The target was the SsrA-binding protein of Campylobacter jejuni subsp. doylei.

Target sequence: MKIIARNKKALFDYSIIERFEAGIVLKGSEVVALRAGRANLKDSFVRIIKSEIFLLNSHISLLHTTHSFYKHEERGARKLLMHRKQIDKLLGKVSIEGYTIVALDLYFNTKNKVKATLALAKGKNLHDKRETLKKKQADLEARAAMKNYK

Starting minibinder sequence: DLFDKLMDLFADKHADLYDKYKDAGKDILLEVFDEIVFILKEYKSGKIKNKKELKKAIKKFMRKLKKIDFKNNKEMYEDYMEFLRRMIEIIEKN

The predicted pose of the binder on its target:
Amino acid sequence: MKIIARNKKALFDYSIIERFEAGIVLKGSEVVALRAGRANLKDSFVRIIKSEIFLLNSHISLLHTTHSFYKHEERGARKLLMHRKQIDKLLGKVSIEGYTIVALDLYFNTKNKVKATLALAKGKNLHDKRETLKKKQADLEARAAMKNYK
Amino acid sequence: DLFDKLMDLFADKHADLYDKYKDAGKDILLEVFDEIVFILKEYKSGKIKNKKELKKAIKKFMRKLKKIDFKNNKEMYEDYMEFLRRMIEIIEKN
């Protein structure tokens, strides 16, 4: 097991209620970048959209060796893989005020597959106006990112 | 720097101890990790002014843990105490 990126800010900002593993759908250029450790989870977030779960606003760098034909969007939406029953349970839980889903890390498992550690989390600064504005901006960014997904 | 090293340890320990104790003591796990973040927030904000006071706050929490009933789960208690001792070691070395 090899950690690719950690979201230390999320561990500081949120109370972590539950951790769970998800797979992640990646392009070949993204996998190559992740093997080079070129990812950043700061300010990323997770949303459930039409019964699918997505990692949004995570950064996976374009390497200088990436062929232009295989380029990926560095902050593009990335589909996460988990059982439908787990997604449905999470949808119910995030409907509770103050609860959200965050990505804590990306890693290579023992079978050399990229996985994400997700968490059900509760914000510690719920009454902070800046956090409210950040959530509204994140929701707008999620809508924009999903228009380009496919 | 010191804060980054403490958060690296925190991330490692949260993963390990969650996997080990999520079924046996999830509420204790949540309480311990929330308290550690609270202490770290007070240090970053300047309410805990320096490394000496940060170490003192951690040692105070260690004494508080001795009073918590772990319901005969001595391994859980020892794992949390080792985590806090390692935090103190990092503070002392940096």

All structures and binding effects described here were predicted by computation, and none was measured.

The first round changed binder Leu40, which only grazed target Phe12 from helix 2, to Gln. According to the prediction, the edit made the binder far worse at holding the target, and the starting design remained the parent, the basis for further edits. The variant could not be placed reliably on the target. So marginal a contact hardly explained the loss, suggesting that leucine supported hydrophobic packing within the binder.

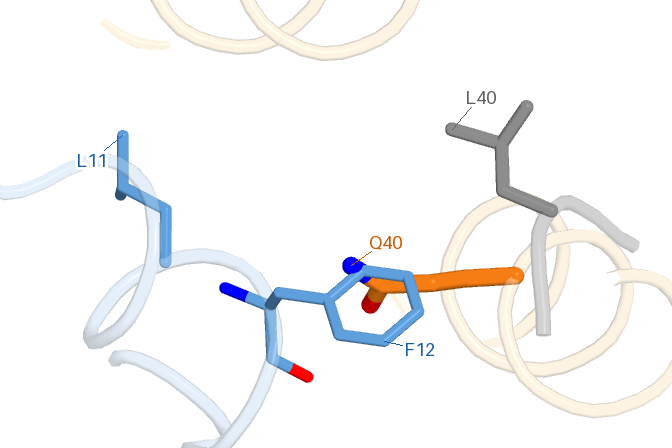
Binder Leu40 (gray) to Gln (orange), with the variant laid onto the parent's pose beside target Leu11 and Phe12 (blue). Here and below, any dashes link polar atoms that lie close in one sampled model; the description keeps to bonds found in a majority of the models.

Round two combined Phe10 to Tyr, Lys41 to Arg and Lys64 to Arg. Phe10 in helix 1 had rested against target Leu11 and Lys41 in helix 2 against target Phe12, while Lys64 in helix 3 had no lasting contact. With these edits, predicted binding appeared enhanced, and the variant became the parent. Tyr10 and Arg41 kept the earlier packing, and Arg64 stayed off the interface. Arg41 also hydrogen-bonded to the backbone of target Phe12 and Asp13. Its guanidinium group suited carbonyls exposed at a helix end, although this round alone could not assign credit.

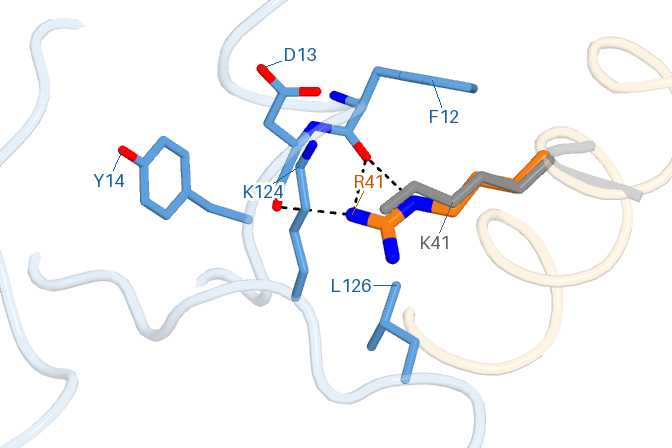
Binder Lys41 to Arg, with the old binder laid onto the new pose near target Phe12, Asp13 and Tyr14.

Round three changed Glu31 to Ala in helix 2, Asn72 to Gly in a loop and Ile91 to Val in helix 4. None had touched the target consistently. Introducing these edits lowered predicted affinity relative to the parent. The pose shifted: binder Ala31 met target Leu140 and binder His14 met target Leu11, while binder Leu30 left target Ile17. The new contacts apparently did not compensate for the rearrangement.

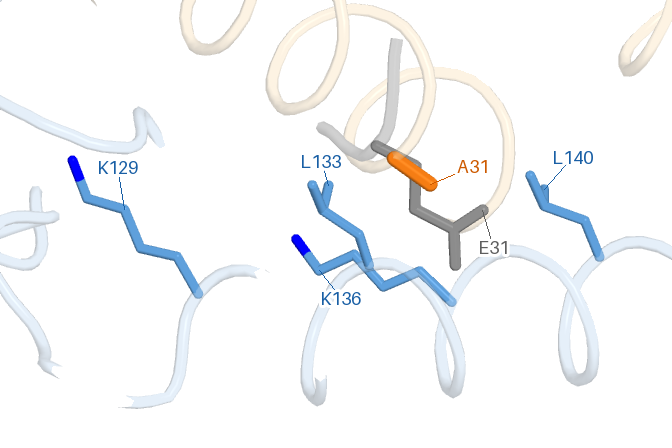
Binder Glu31 to Ala, with target Lys129, Leu133, Lys136 and Leu140.

Round four brought Asp4 to Gly, Ala15 to Leu and Glu31 to Gln. In the parent's helix 1, Asp4 just brushed target Lys8, as Ala15 did target Arg19; Glu31 had no stable partner. The substitutions sharply reduced computed affinity, and no dependable bound arrangement emerged. Glycine may have loosened the helix, or leucine crowded the interface, but the effects could not be separated.

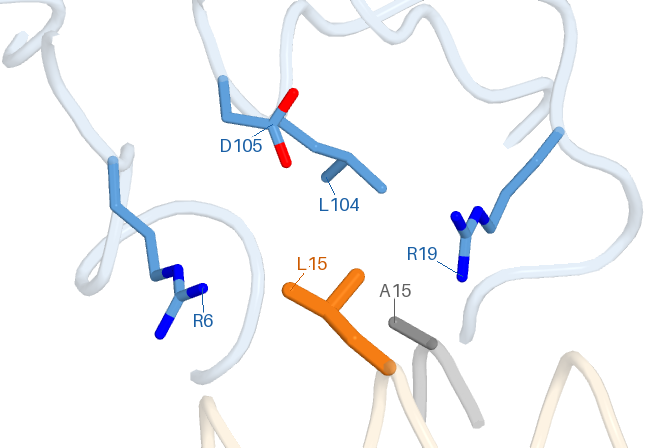
Binder Ala15 to Leu, with target Arg6, Arg19, Leu104 and Asp105.

Round five made the single edit Glu31 to Asp, shortening a side chain that lacked persistent target contact. The variant looked like a worse binder than the parent in the prediction. Asp31 found no partner either, and binder Arg41 lost its hydrogen bond to the backbone of target Asp13. Because the charge was preserved, shorter reach or aspartate's poorer fit to helices may have been responsible.

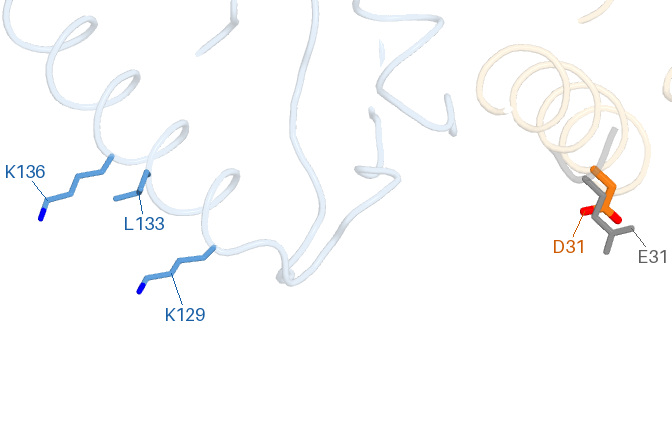
Binder Glu31 to Asp, with target Lys129, Leu133 and Lys136.

Round six changed Phe3 to Met, Ala11 to Tyr and Asp34 to Gln. From helix 1, Phe3 had lain against target Phe12 and Ala11 against target Arg6; from helix 2, Asp34 had hydrogen-bonded to target Ser15. The edits were predicted to make the binder much worse at holding the target. Its position became uncertain, perhaps because three separate contacts were disturbed at once.

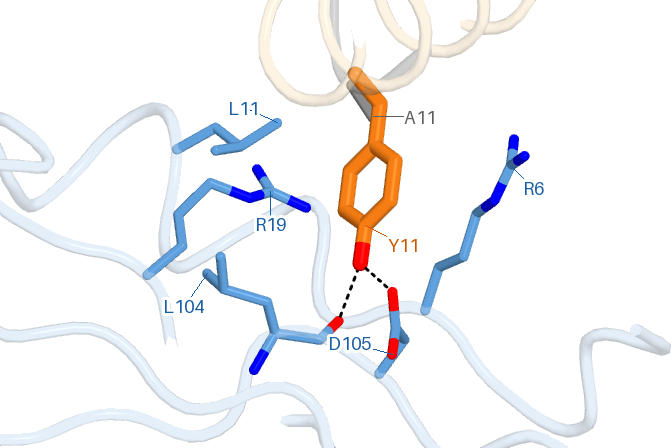
Binder Ala11 to Tyr, with target Arg6, Leu11, Arg19 and Asp105.

Round seven tested Glu31 to Ala alone, removing a carboxylate that had no regular partner on the target. In the presence of this edit, modelled binding appeared diminished. Ala31 made no lasting contact, and packing was lost between binder His14 and target Arg19 and between binder Leu30 and target Ile17. Direct contacts did not explain the preference for glutamate; longer-range attraction to target Lys129 and Lys136 was one possibility.

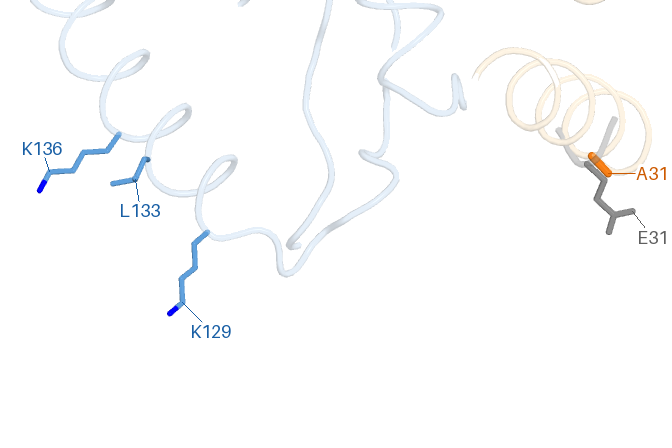
Binder Glu31 to Ala, with target Lys129, Leu133 and Lys136.

Round eight combined Ala11 to Met, Ala15 to Leu and Leu30 to Phe. Ala11 had sat against target Arg6, Ala15 had skimmed target Arg19, and Leu30 in helix 2 had leaned on target Ile17. Introducing the edits greatly lowered expected affinity and left no trustworthy model of the complex. All three added bulk, which may have kept the helices from settling against the target.

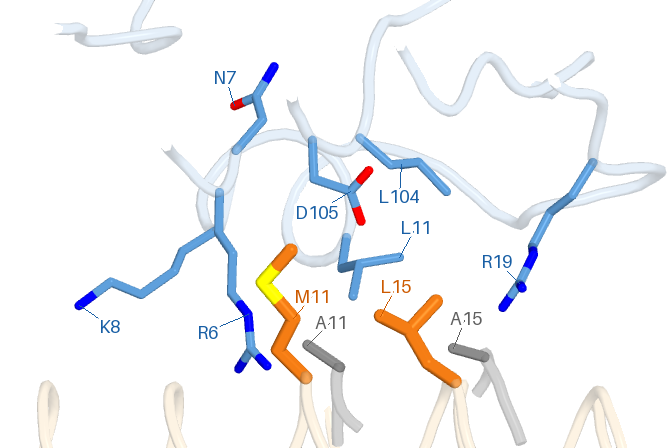
Binder Ala11 to Met and Ala15 to Leu, with target Arg6, Leu11, Arg19 and Asp105.

Round nine changed Leu40, in light contact with target Phe12, to Ser. The substitution strongly reduced predicted affinity. Ser40 still grazed Phe12, binder Val37 gained packing with target Lys124, and binder Arg41 formed a salt bridge with target Asp13, so the contacts did not account for the decline. Together with the glutamine result, this suggested a structural need for a hydrophobic residue here.

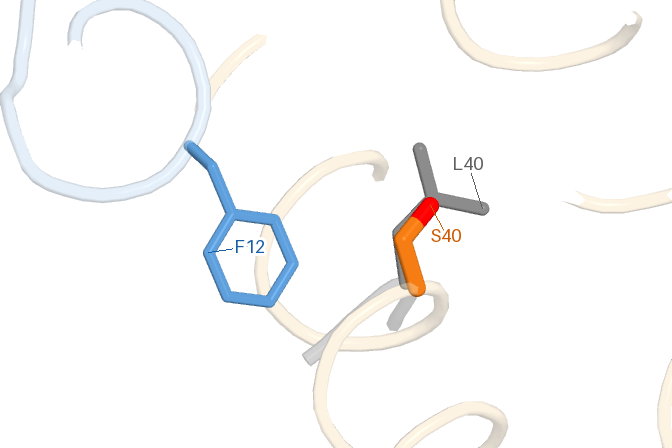
Binder Leu40 to Ser, with target Phe12.

Round ten changed Arg41 to Asn. The arginine had packed against target Phe12 and hydrogen-bonded to the backbone of that residue and Asp13. As modelled, the variant looked like a far worse binder than the parent, and its placement was unresolved. Asparagine could also donate hydrogen bonds but was probably too short to supply the same reach and packing.

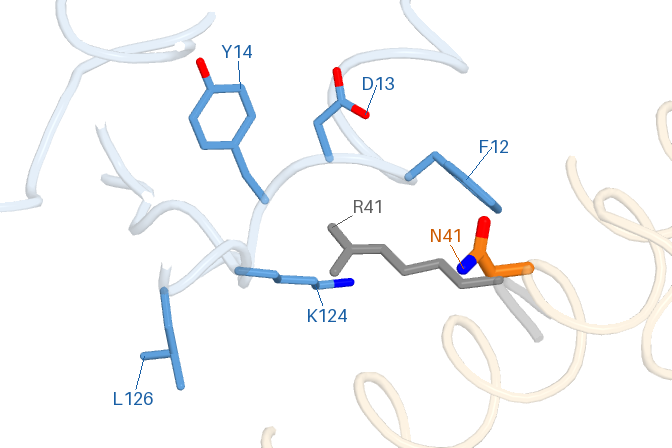
Binder Arg41 to Asn, with target Phe12, Asp13 and Tyr14.

Round eleven changed the same Arg41, the partner of target Phe12 and Asp13, to Ile. According to the prediction, this left the binder far less able to hold the target. No reliable pose was obtained. Isoleucine offered hydrophobic surface, but its short, branched side chain could donate no hydrogen bonds, implying that nonpolar character alone was insufficient.

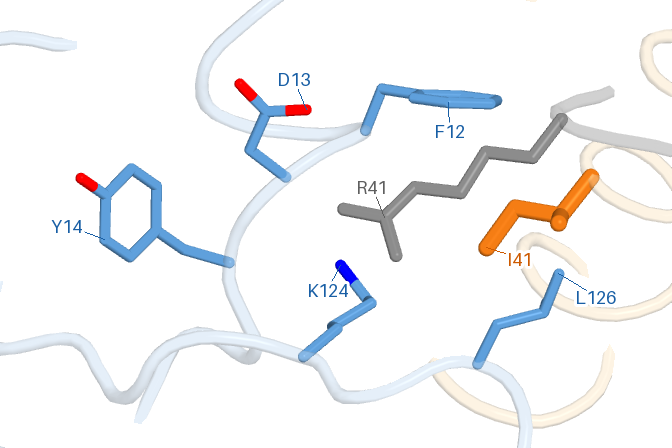
Binder Arg41 to Ile, with target Phe12, Asp13 and Tyr14.

Round twelve introduced Asp12 to Glu, Ala15 to Met and Phe38 to Ser. Asp12 in helix 1 had formed a salt bridge with target Arg6, Ala15 had scarcely reached target Arg19, and Phe38 in helix 2 had no consistent contact. With these edits, computed binding appeared greatly diminished. Glu12 merely brushed Arg6, Met15 packed against target Met1 and Ile3, and Ser38 remained unengaged. Binder His14 gained target Leu11, while binder Leu30 lost target Ile17. The broken salt bridge was a plausible cost, though not an isolated one.

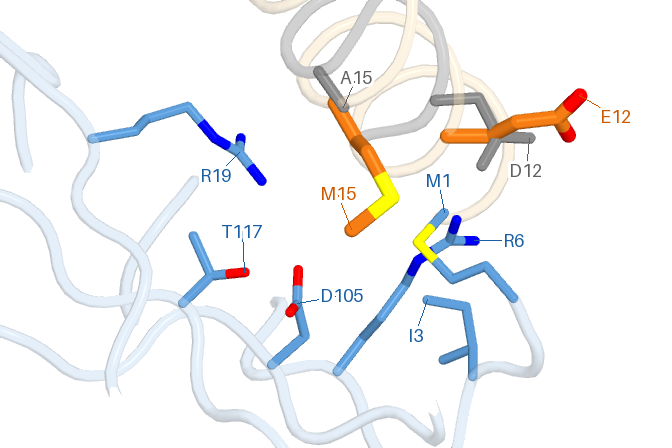
Binder Ala15 to Met and Asp12 to Glu, with target Met1, Ile3, Arg6 and Arg19.

Round thirteen changed Phe3 to Val, Ala11 to Tyr and Phe38 to Trp. Phe3 had contacted target Phe12 and Ala11 target Arg6, whereas Phe38 had no steady partner. Introducing these edits lowered predicted affinity. Tyr11 packed against target Arg6, Leu11 and Asp105, hydrogen-bonding to the last, and Trp38 reached target Leu126. Binder Lys26 and Val37 gained packing with target Ile17 and Lys124, respectively. However, Val3 lost touch with Phe12, and binder Arg41 lost its bond to the target Asp13 backbone. These losses may have outweighed the added contacts.

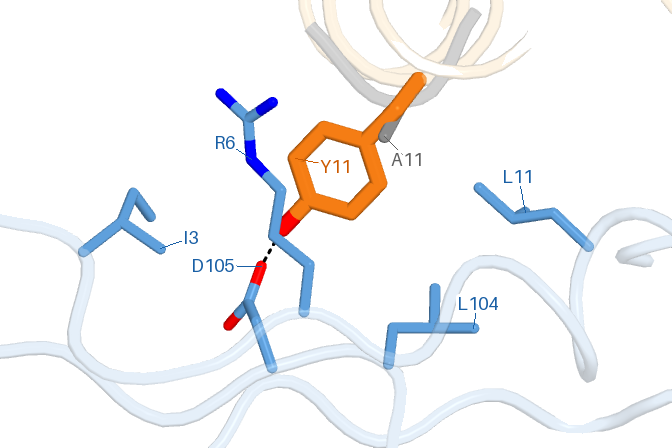
Binder Ala11 to Tyr, with target Ile3, Arg6, Leu11 and Asp105.

Round fourteen returned Arg41 to Lys, opposite target Phe12 and Asp13, while retaining Tyr10 and Arg64. The substitution reduced modelled affinity. Lys41 still lay against Phe12 but made neither backbone hydrogen bond. This isolated a benefit of the arginine introduced in round two, most likely arising from those bonds, since both residues were long and positively charged.

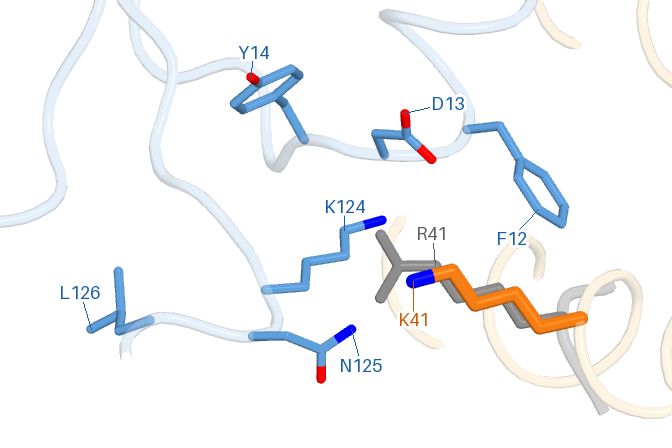
Binder Arg41 to Lys, with target Phe12, Asp13 and Tyr14.

Round fifteen, still built on the round-two parent, changed Tyr80 to Phe at a helix 4 position without sustained target contact. The variant looked like a better binder than the parent in the prediction and replaced it. Phe80 likewise stayed clear of the target, and binder Lys26 lost its hydrogen bond to the backbone of target Ile17. The contacts did not explain the gain; removing the hydroxyl may have improved the binder's internal packing.

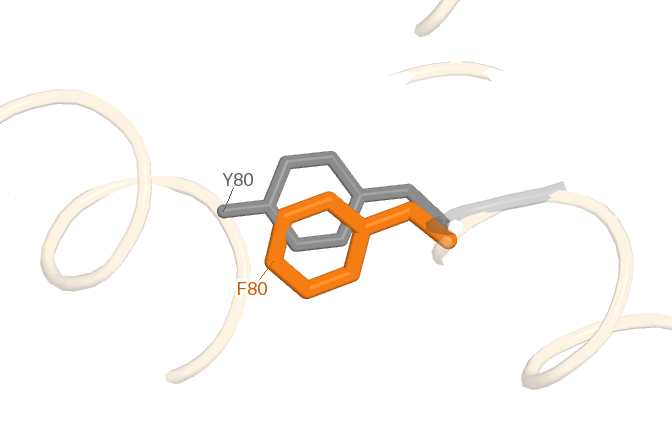
Binder Tyr80 to Phe, with no target residue close enough to be drawn.

The best design overall carried Phe10 to Tyr, Lys41 to Arg, Lys64 to Arg and Tyr80 to Phe. It was predicted to bind far better than the starting design, through a confidently modelled interface.

Final sequence: DLFDKLMDLYADKHADLYDKYKDAGKDILLEVFDEIVFILREYKSGKIKNKKELKKAIKKFMRRLKKIDFKNNKEMYEDFMEFLRRMIEIIEKN

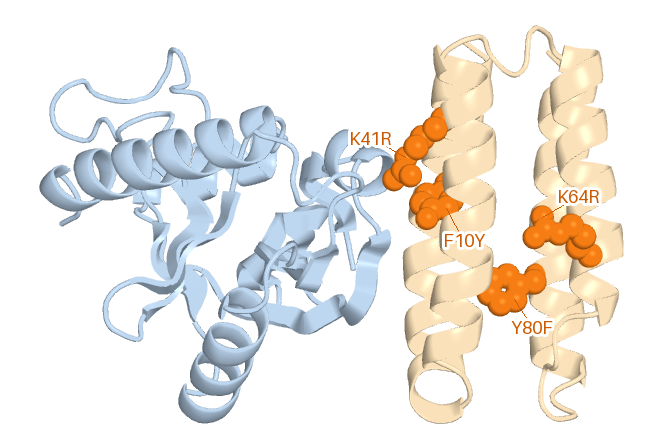
The final complex, with the target in pale blue, the binder in pale orange and side chains differing from the start as orange spheres.

The predictions favored a binder that surrounded target Leu11 and Phe12 with nonpolar surface, supplied by Phe3, Met7, Tyr10, Val37 and the long side chains of Arg41 and Lys44. Position 41 was best served by arginine, which also hydrogen-bonded to the target backbone; lysine was worse, and asparagine and isoleucine were much worse. Acidic Asp8 and Asp12 on the binder paired with target Lys8 and Arg6, respectively. Along the target strand from Ser15 to Arg19, binder Asp34 provided a hydrogen bond, Leu30 provided aliphatic packing, and the polar rings of His14 and Tyr18 both packed and hydrogen-bonded.

Beyond these contacts, the predictions favored leucine over small or medium polar residues at binder position 40, glutamate at 31 and phenylalanine at 80. They disfavored every variant that enlarged Ala11 or Ala15 or replaced Phe3, although those edits always came with others. Additional contacts at the edge of the site did not ensure better predicted binding, and keeping the interactions around target Phe12 and Arg6 intact appeared the safer course.